Scientist: The target is a DUF1934 domain-containing protein from a Tissierellia bacterium: MKSKVLIHMETVFDKNGEFEDRMVFFTEGEMEKCAGAYCYHYDESALYPSSEELVGMLEIGDGYVTRSVSGMESYVMHFREHHRDRVVLDSDYGPLKLTLLTEKIDSNLVEGLGKVKLTYQVIFAQTNKMMNEITITIEGQKQ

The starting binder is a nanobody, numbered sequentially along its chain: EVQLVESGGGLVQAGGSLRLSCVASGITIRISFMAWYRQPPGNERDWVATIYGDDPDYADSVKGRFTVSRDNAKNTLYLQMNSLEPEDTATYYCWDYNRRIWGQGTLVTVSS

Folding the sequences together gives this model.
Amino acid sequence: MKSKVLIHMETVFDKNGEFEDRMVFFTEGEMEKCAGAYCYHYDESALYPSSEELVGMLEIGDGYVTRSVSGMESYVMHFREHHRDRVVLDSDYGPLKLTLLTEKIDSNLVEGLGKVKLTYQVIFAQTNKMMNEITITIEGQKQ
Amino acid sequence: EVQLVESGGGLVQAGGSLRLSCVASGITIRISFMAWYRQPPGNERDWVATIYGDDPDYADSVKGRFTVSRDNAKNTLYLQMNSLEPEDTATYYCWDYNRRIWGQGTLVTVSS
Repeated sequence: MKSKVLIHMETVFDKNGEFEDRMVFFTEGEMEKCAGAYCYHYDESALYPSSEELVGMLEIGDGYVTRSVSGMESYVMHFREHHRDRVVLDSDYGPLKLTLLTEKIDSNLVEGLGKVKLTYQVIFAQTNKMMNEITITIEGQKQ
Repeated sequence: EVQLVESGGGLVQAGGSLRLSCVASGITIRISFMAWYRQPPGNERDWVATIYGDDPDYADSVKGRFTVSRDNAKNTLYLQMNSLEPEDTATYYCWDYNRRIWGQGTLVTVSS
């Protein structure tokens, strides 16, 4: 069974750093319960000037968040506290390899609705120390 | 609005050097995965270099000859190209992985 939801994502880049900046997007999506978690689908490409289709997926379960993008490029990001995840962005324009180090996950979901906050580092070539934070807010849509 | 505008292309003799610029607006280049790609005449776009924060990575074909850098105050990405060879002839593009946006490109022609 799928439910319609509104998904709001705010990413704070370089949190508390010299070049702190934000990206905010808001989209419609679908939610369903999957094996002990909640799964969400949305149109990732609607947030970019590109016309190519990119499907966004979130899976949020106990102690973890998985974010996936598929289409012209594809990747999977696994977030779990104190976990290092090696990510390869595979696209027609060549691979981009990075490591995610999840610092904290704060999840306040009820029946798949509410807020999840992820705090993590993005590591490229081992010297970057930028800390990012994503706040994901999921609301049910009224009929 | 997000824009990337490349400049600095032109005609150069083999063994010469050029410095390309990519001026960004509507984004902060320090927090983005920024890249240079090139498209040789009649060919597909090829990756040249990527930079995130202060950490660059390069295609094997340009290592030791090309240097990517940025000036955060000017919100500008650079590509310093040294020891140019005729096979470096291409239109060079700036790419922002975070926003998935291309610049318009700047043509580099390396003559023998």

Where does it sit?

Colleague: Mostly on strands and loops. Its CDR1 and CDR2 cover the target's Phe13, Phe19, Leu96, Leu98, Val122, Phe124 and Met130. CDR3 reaches target Tyr48, Glu73 and Tyr75, and the framework meets target Tyr93. All structures here are computer models, and outcomes are predicted from them, not measured. Each candidate is compared with the template, the best design so far.

Scientist: True or false: Phe33Val + Asp55Thr + Arg100Ser would boost affinity.

Colleague: False; predicted affinity stays level. In CDR1, residue 33 leaves target Leu96, Leu98 and Val122, keeping Phe124 and reaching Met130. CDR2's residue 55 leaves Phe124, and CDR3's residue 100 loses its salt bridge to target Glu73. The binder docks differently, which may offset these losses.

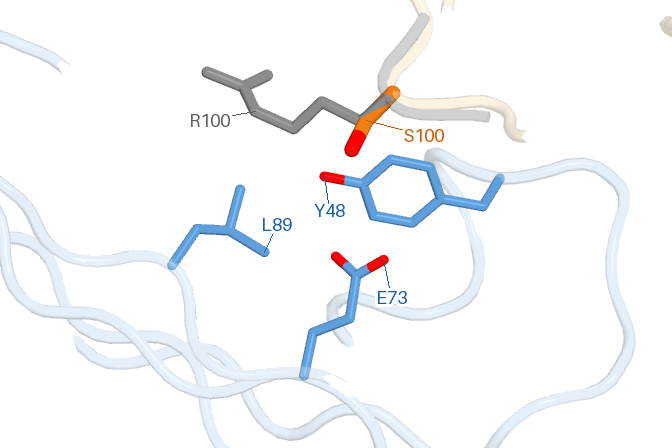
Arg100Ser near target Tyr48 and Glu73, with the old binder overlaid on the new pose, the old side chain gray, the new orange and target residues blue. Each close-up shows one of several predicted models, with close polar atoms joined by dashes; the text follows the consensus of the predictions, so the two can differ.

Scientist: Is the binder improved by Asp55Ile + Asp57Glu + Arg100Pro?

Colleague: It appears not; predicted binding worsens greatly, and no reliable pose emerges. Both CDR2 aspartates lay against target Phe124. Proline cannot supply Arg100's salt bridge and may distort CDR3, but the edits aren't separable.

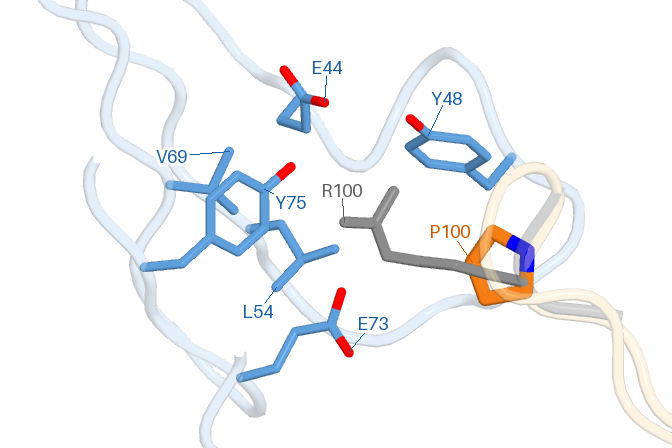
Arg100Pro overlaid on the earlier pose, near target Tyr48, Glu73 and Tyr75.

Scientist: True or false: with Phe33Tyr + Tyr52Gln, it no longer binds as well as the template.

Colleague: True, it is predicted to bind far less well, without a dependable pose. Phe33 and CDR2's Tyr52 both covered target Val122 and Phe124. Adding polar groups over that greasy patch is plausibly costly.

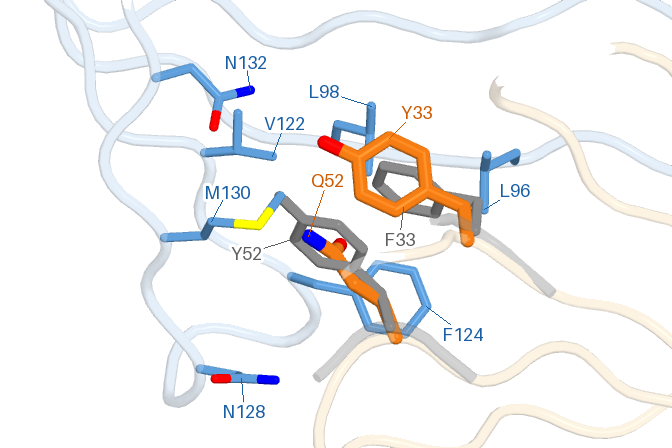
Phe33Tyr + Tyr52Gln beside target Leu96, Leu98, Val122, Phe124 and Met130.

Scientist: Does the Ile31Ala variant hold on as well as before?

Colleague: Yes, and the prediction is even better. CDR1's Ile31 pressed against target Phe13 and Asp21, which alanine only grazes. Binder Asn98 now reaches Phe13, and Tyr52 gains a backbone hydrogen bond to target Asn128, although Thr28 loses a hydrogen bond to Asp21. Less bulk probably lets the loops settle. This becomes the template.

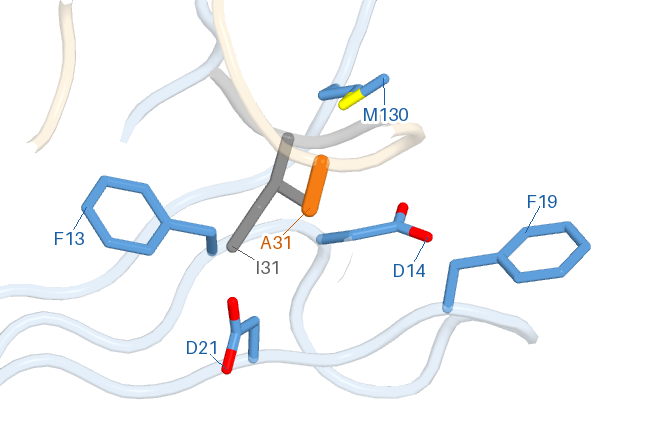
Ile31Ala among target Phe13, Phe19, Asp21 and Met130.

Scientist: How would binding shift with Ile27Phe + Ala31Gln + Arg100Leu?

Colleague: It is expected to weaken sharply, in a different pose. CDR1's residue 27 loses its faint touch on target Asp21. Gln31 meets target Phe19 and Asp21 and hydrogen-bonds to Glu20's backbone, but Leu100 trades the Glu73 salt bridge for packing on Tyr75. Renewed bulk at 31 and the lost charge could both contribute.

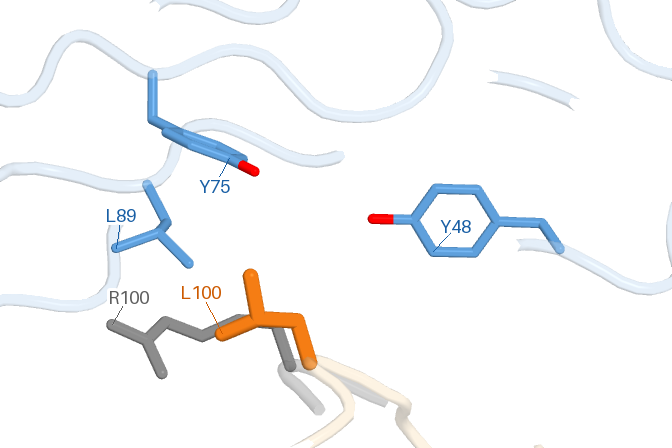
Arg100Leu near target Tyr48, Tyr75 and Leu89, with the old binder overlaid on the new pose.

Scientist: True or false: Phe33Thr + Asp55Asn + Arg99Tyr would raise affinity.

Colleague: False; predicted affinity falls steeply, and the pose shifts. Thr33 keeps only target Phe124, and Asn55 loses the aspartate's hydrogen bonds to target Thr127 and Asn128. CDR3's Tyr99 still meets target Met23 but gives up arginine's salt bridge to Asp21 and hydrogen bond to Arg22's backbone. Any of these could matter.

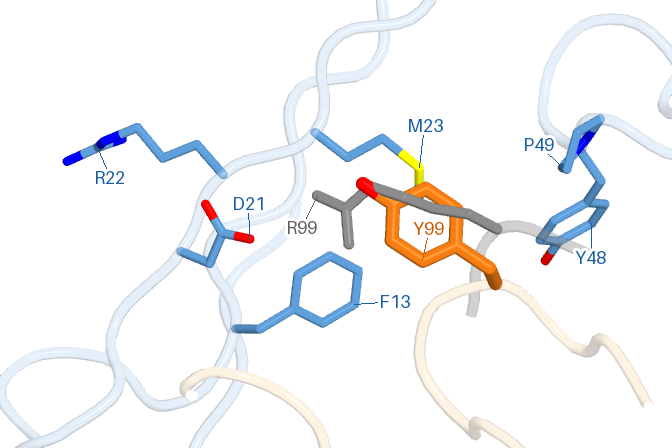
Arg99Tyr near target Asp21, Arg22 and Met23.

Scientist: Does Ala31Thr + Phe33Leu + Gly53Arg improve it?

Colleague: Apparently not; modelled binding worsens. Thr31 rests on target Phe19, and CDR2's Arg53 forms a new salt bridge with target Asp14. However, Leu33 retains only Phe124, and the pose slides, pulling binder Thr28 off Phe19 and Asp21. The bridge seemingly cannot repay that.

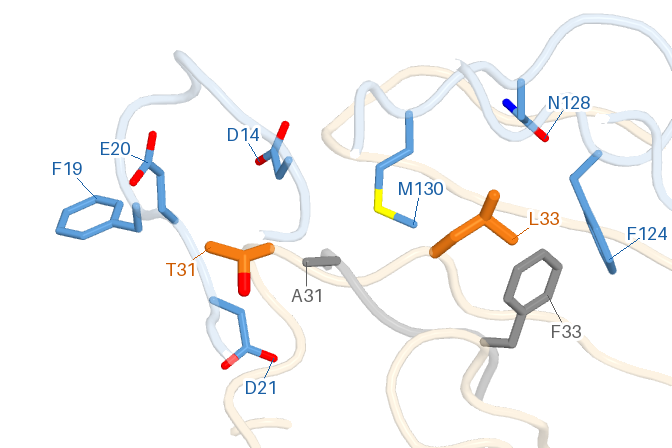
Ala31Thr + Phe33Leu near target Phe19, Asp21 and Phe124.

Scientist: True or false: with Arg100Met, it falls short of the template.

Colleague: True, predicted binding is weaker. Methionine packs against target Tyr48, Tyr75 and Leu89 in a different pose, losing the Glu73 salt bridge and a backbone hydrogen bond to Ser50. This lone edit suggests that arginine's charge helps hold the template's pose, though the earlier serine candidate managed in another.

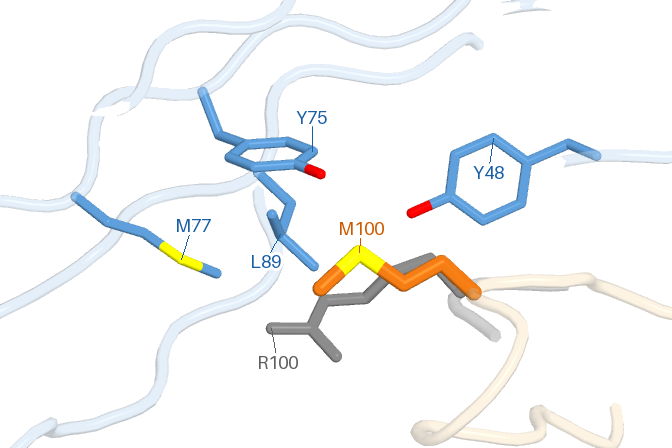
Arg100Met near target Tyr48, Tyr75 and Leu89, with the old binder overlaid on the new pose.

Scientist: Does the Ile27Pro + Phe33Ile + Ile101Val variant hold on as well?

Colleague: No, it is predicted to hold less well. Ile33 keeps target Leu96 and Leu98 but misses Val122 and Phe124, presumably lacking the ring's reach. Pro27 makes no lasting contact, CDR3's Val101 lets go of target Pro49, and binder Thr28 loses its backbone hydrogen bond to Asp21.

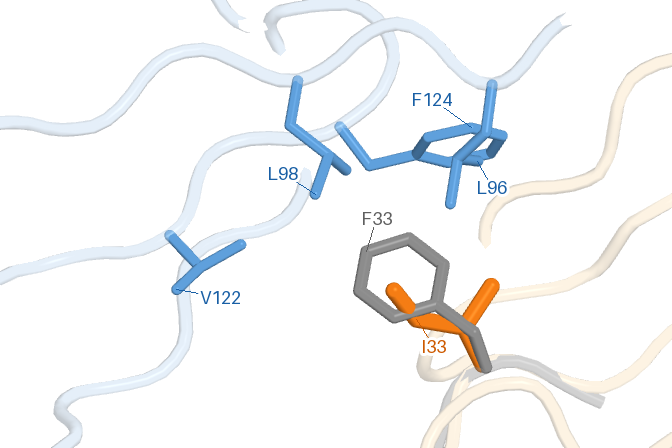
Phe33Ile beside target Leu96, Leu98, Val122 and Phe124.

Scientist: What would Tyr52Arg do to binding?

Colleague: The model expects it to weaken. Arginine keeps target Met130 and bonds to Asp14 and Lys129's backbone, but abandons Val122 and Phe124 as the binder reorients. Covering that nonpolar surface appears to be worth more than the new salt bridge.

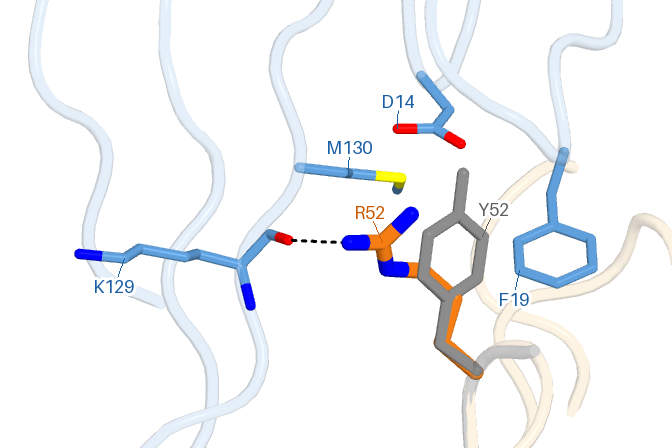
Tyr52Arg near target Asp14, Lys129 and Met130, with the old binder overlaid on the new pose.

Scientist: True or false: Tyr97Asn would boost affinity.

Colleague: False; computed affinity goes down. CDR3's Tyr97 lay against target Leu96, whereas asparagine only brushes Leu89. Losing that packing with little in return may explain it, despite a hydrogen bond gained between binder Arg100 and target Tyr48.

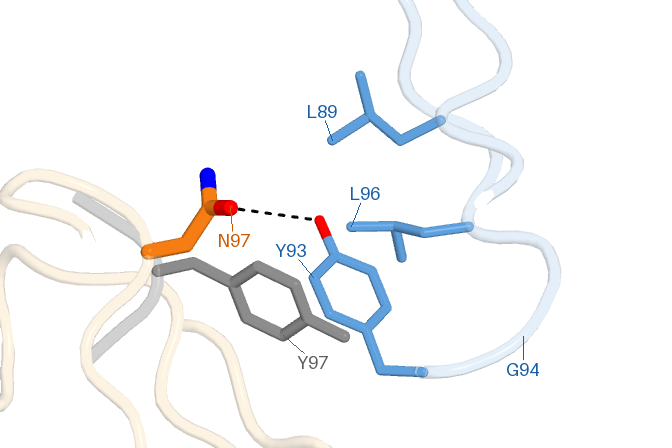
Tyr97Asn near target Leu89, Tyr93 and Leu96.

Scientist: Is the binder improved by Arg30Asn + Asn98Phe?

Colleague: It appears not; predicted binding is much worse, with no trustworthy pose. CDR1's Arg30 lay on target Phe19, and CDR3's Asn98 on Phe13. A shorter residue 30 might lose contact, or a ring at 98 might crowd Phe13.

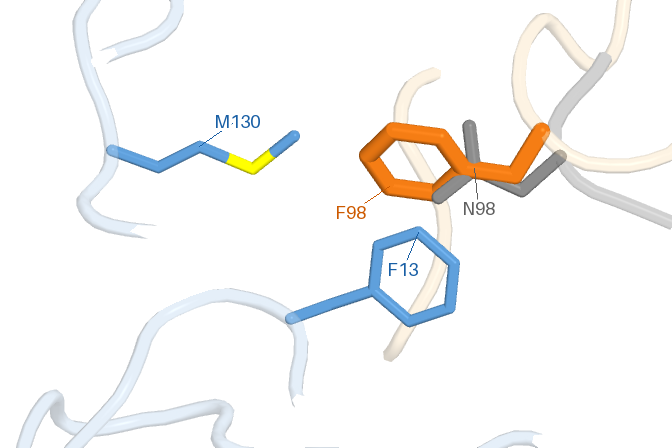
Asn98Phe near target Phe13 and Met130.

Scientist: True or false: with Thr28Val + Tyr97Leu, it no longer matches the template.

Colleague: False; it is predicted to bind about as well, and the template stays. CDR1's Val28 preserves the packing on target Phe19 and Asp21 and the backbone hydrogen bond, which needs no hydroxyl. Leu97 exchanges target Leu96 for Leu89, perhaps an even trade.

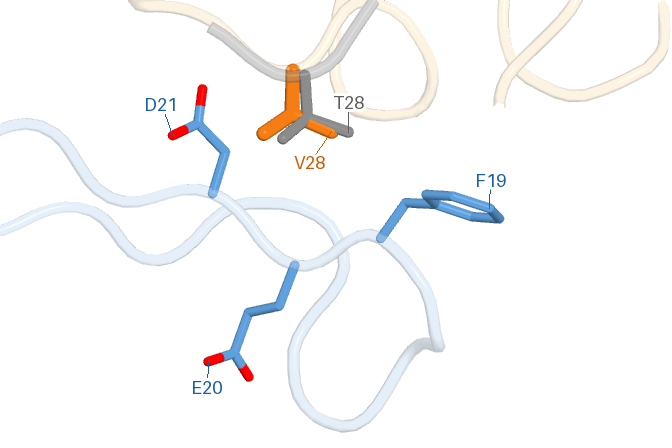
Thr28Val beside target Phe19, Glu20 and Asp21.

Scientist: Does the Ile27Phe + Asp55Ser + Ile101Phe variant keep its grip?

Colleague: Yes, about equally by prediction, so the template is unchanged. Phe27 still skims target Asp21, and Phe101 still meets Pro49. Ser55 loses packing but keeps the hydrogen bonds to target Thr127 and Asn128, so these evidently need no negative charge.

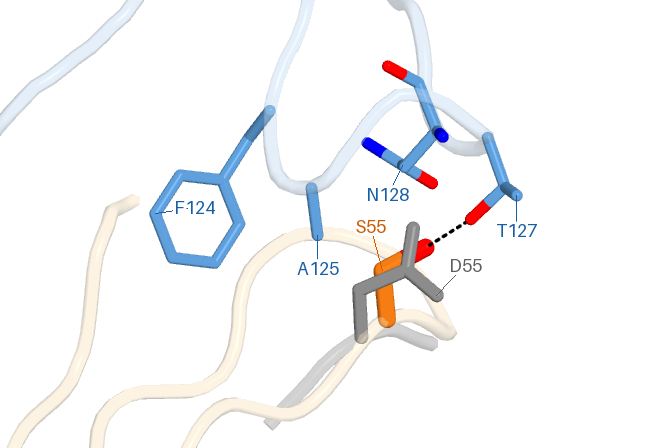
Asp55Ser near target Phe124, Thr127 and Asn128.

Scientist: How would binding shift with Arg30Tyr + Tyr52Leu + Asp57Glu?

Colleague: It is predicted to strengthen. Tyr30 extends the contact from target Phe19 to Asp14 and Met130. Leu52 still covers Val122, Phe124 and Met130, suggesting that nonpolar bulk suffices there. The longer Glu57 settles against Phe124 and Ala125, which binder Asp55 leaves. No edit can take sole credit, and all three enter the template.

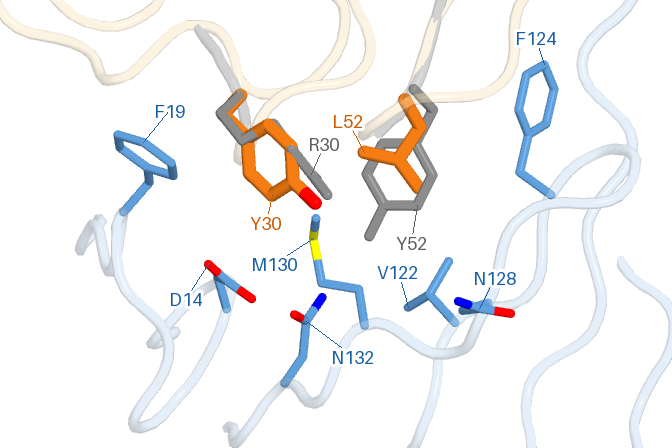
Arg30Tyr + Tyr52Leu near target Asp14, Phe19, Val122, Phe124 and Met130.

Scientist: True or false: Asp55Tyr + Asn98Ser would raise affinity.

Colleague: False; predicted affinity drops. Tyr55 packs against target Phe124, Ala125 and Asn128 but loses the hydrogen bond to Thr127. Ser98 still meets target Phe13, while binder Tyr30 slips off Asp14. The bulky ring may unsettle neighboring contacts, though it isn't tested alone.

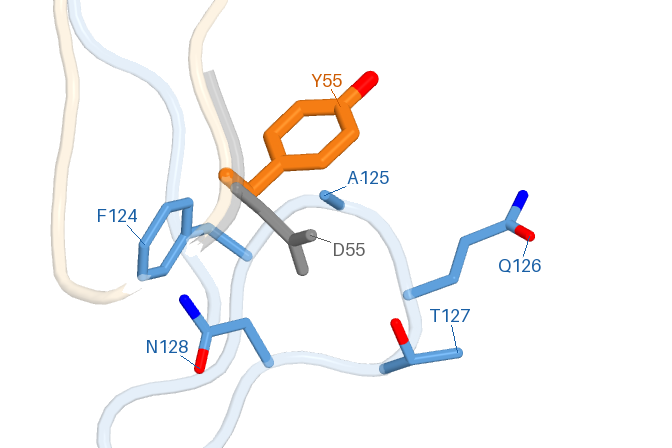
Asp55Tyr near target Phe124, Ala125, Thr127 and Asn128.

Scientist: Is the binder improved by Asp55Gly + Tyr97Glu?

Colleague: It appears so; predicted binding improves, and both edits are kept. Gly55 gives up target Thr127, while Glu97 leaves Leu96 and sits near the like-charged Glu73, so their own contacts don't explain it. Elsewhere, binder Asp54 gains a backbone hydrogen bond to target Asn128, Arg100 a salt bridge to Glu44, and Arg45 packing on Tyr93, though Tyr37 loses its hydrogen bond there. The benefit may be indirect.

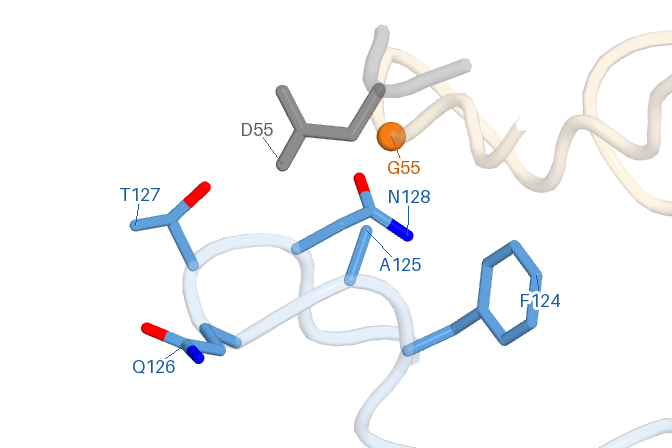
Asp55Gly near target Phe124, Ala125 and Asn128.

Scientist: Which design is best overall?

Colleague: That one, carrying Arg30Tyr + Ile31Ala + Tyr52Leu + Asp55Gly + Asp57Glu + Tyr97Glu. Its interface is confidently modelled, and it is predicted to bind far better than the start: EVQLVESGGGLVQAGGSLRLSCVASGITIYASFMAWYRQPPGNERDWVATILGDGPEYADSVKGRFTVSRDNAKNTLYLQMNSLEPEDTATYYCWDENRRIWGQGTLVTVSS

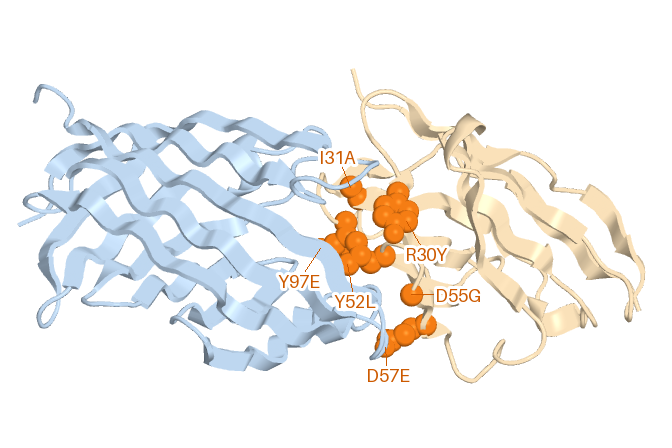
The final complex, target pale blue and binder pale orange, with side chains that differ from the start as orange spheres.

Scientist: So what does this target want from a binder?

Colleague: The predictions favor nonpolar cover for target Leu96, Leu98, Val122, Phe124 and Met130, supplied by phenylalanine at binder position 33 and leucine or tyrosine at 52. Around target Phe13 and Phe19, they favor a small residue at 31, and the best design adds Tyr30. It also pairs binder Arg99 with target Asp21, and Arg100 with Glu44 and Glu73, while its framework covers target Tyr93. Binder position 55 accepts small residues, and 97 follows no simple rule.

They disfavor arginine at 52, methionine at 100 and asparagine at 97. Less certainly, since these edits come in combinations, they disfavor added bulk at 31, 55 or 98 and replacing Phe33. A new salt bridge to target Asp14 appears a poor trade for nonpolar packing.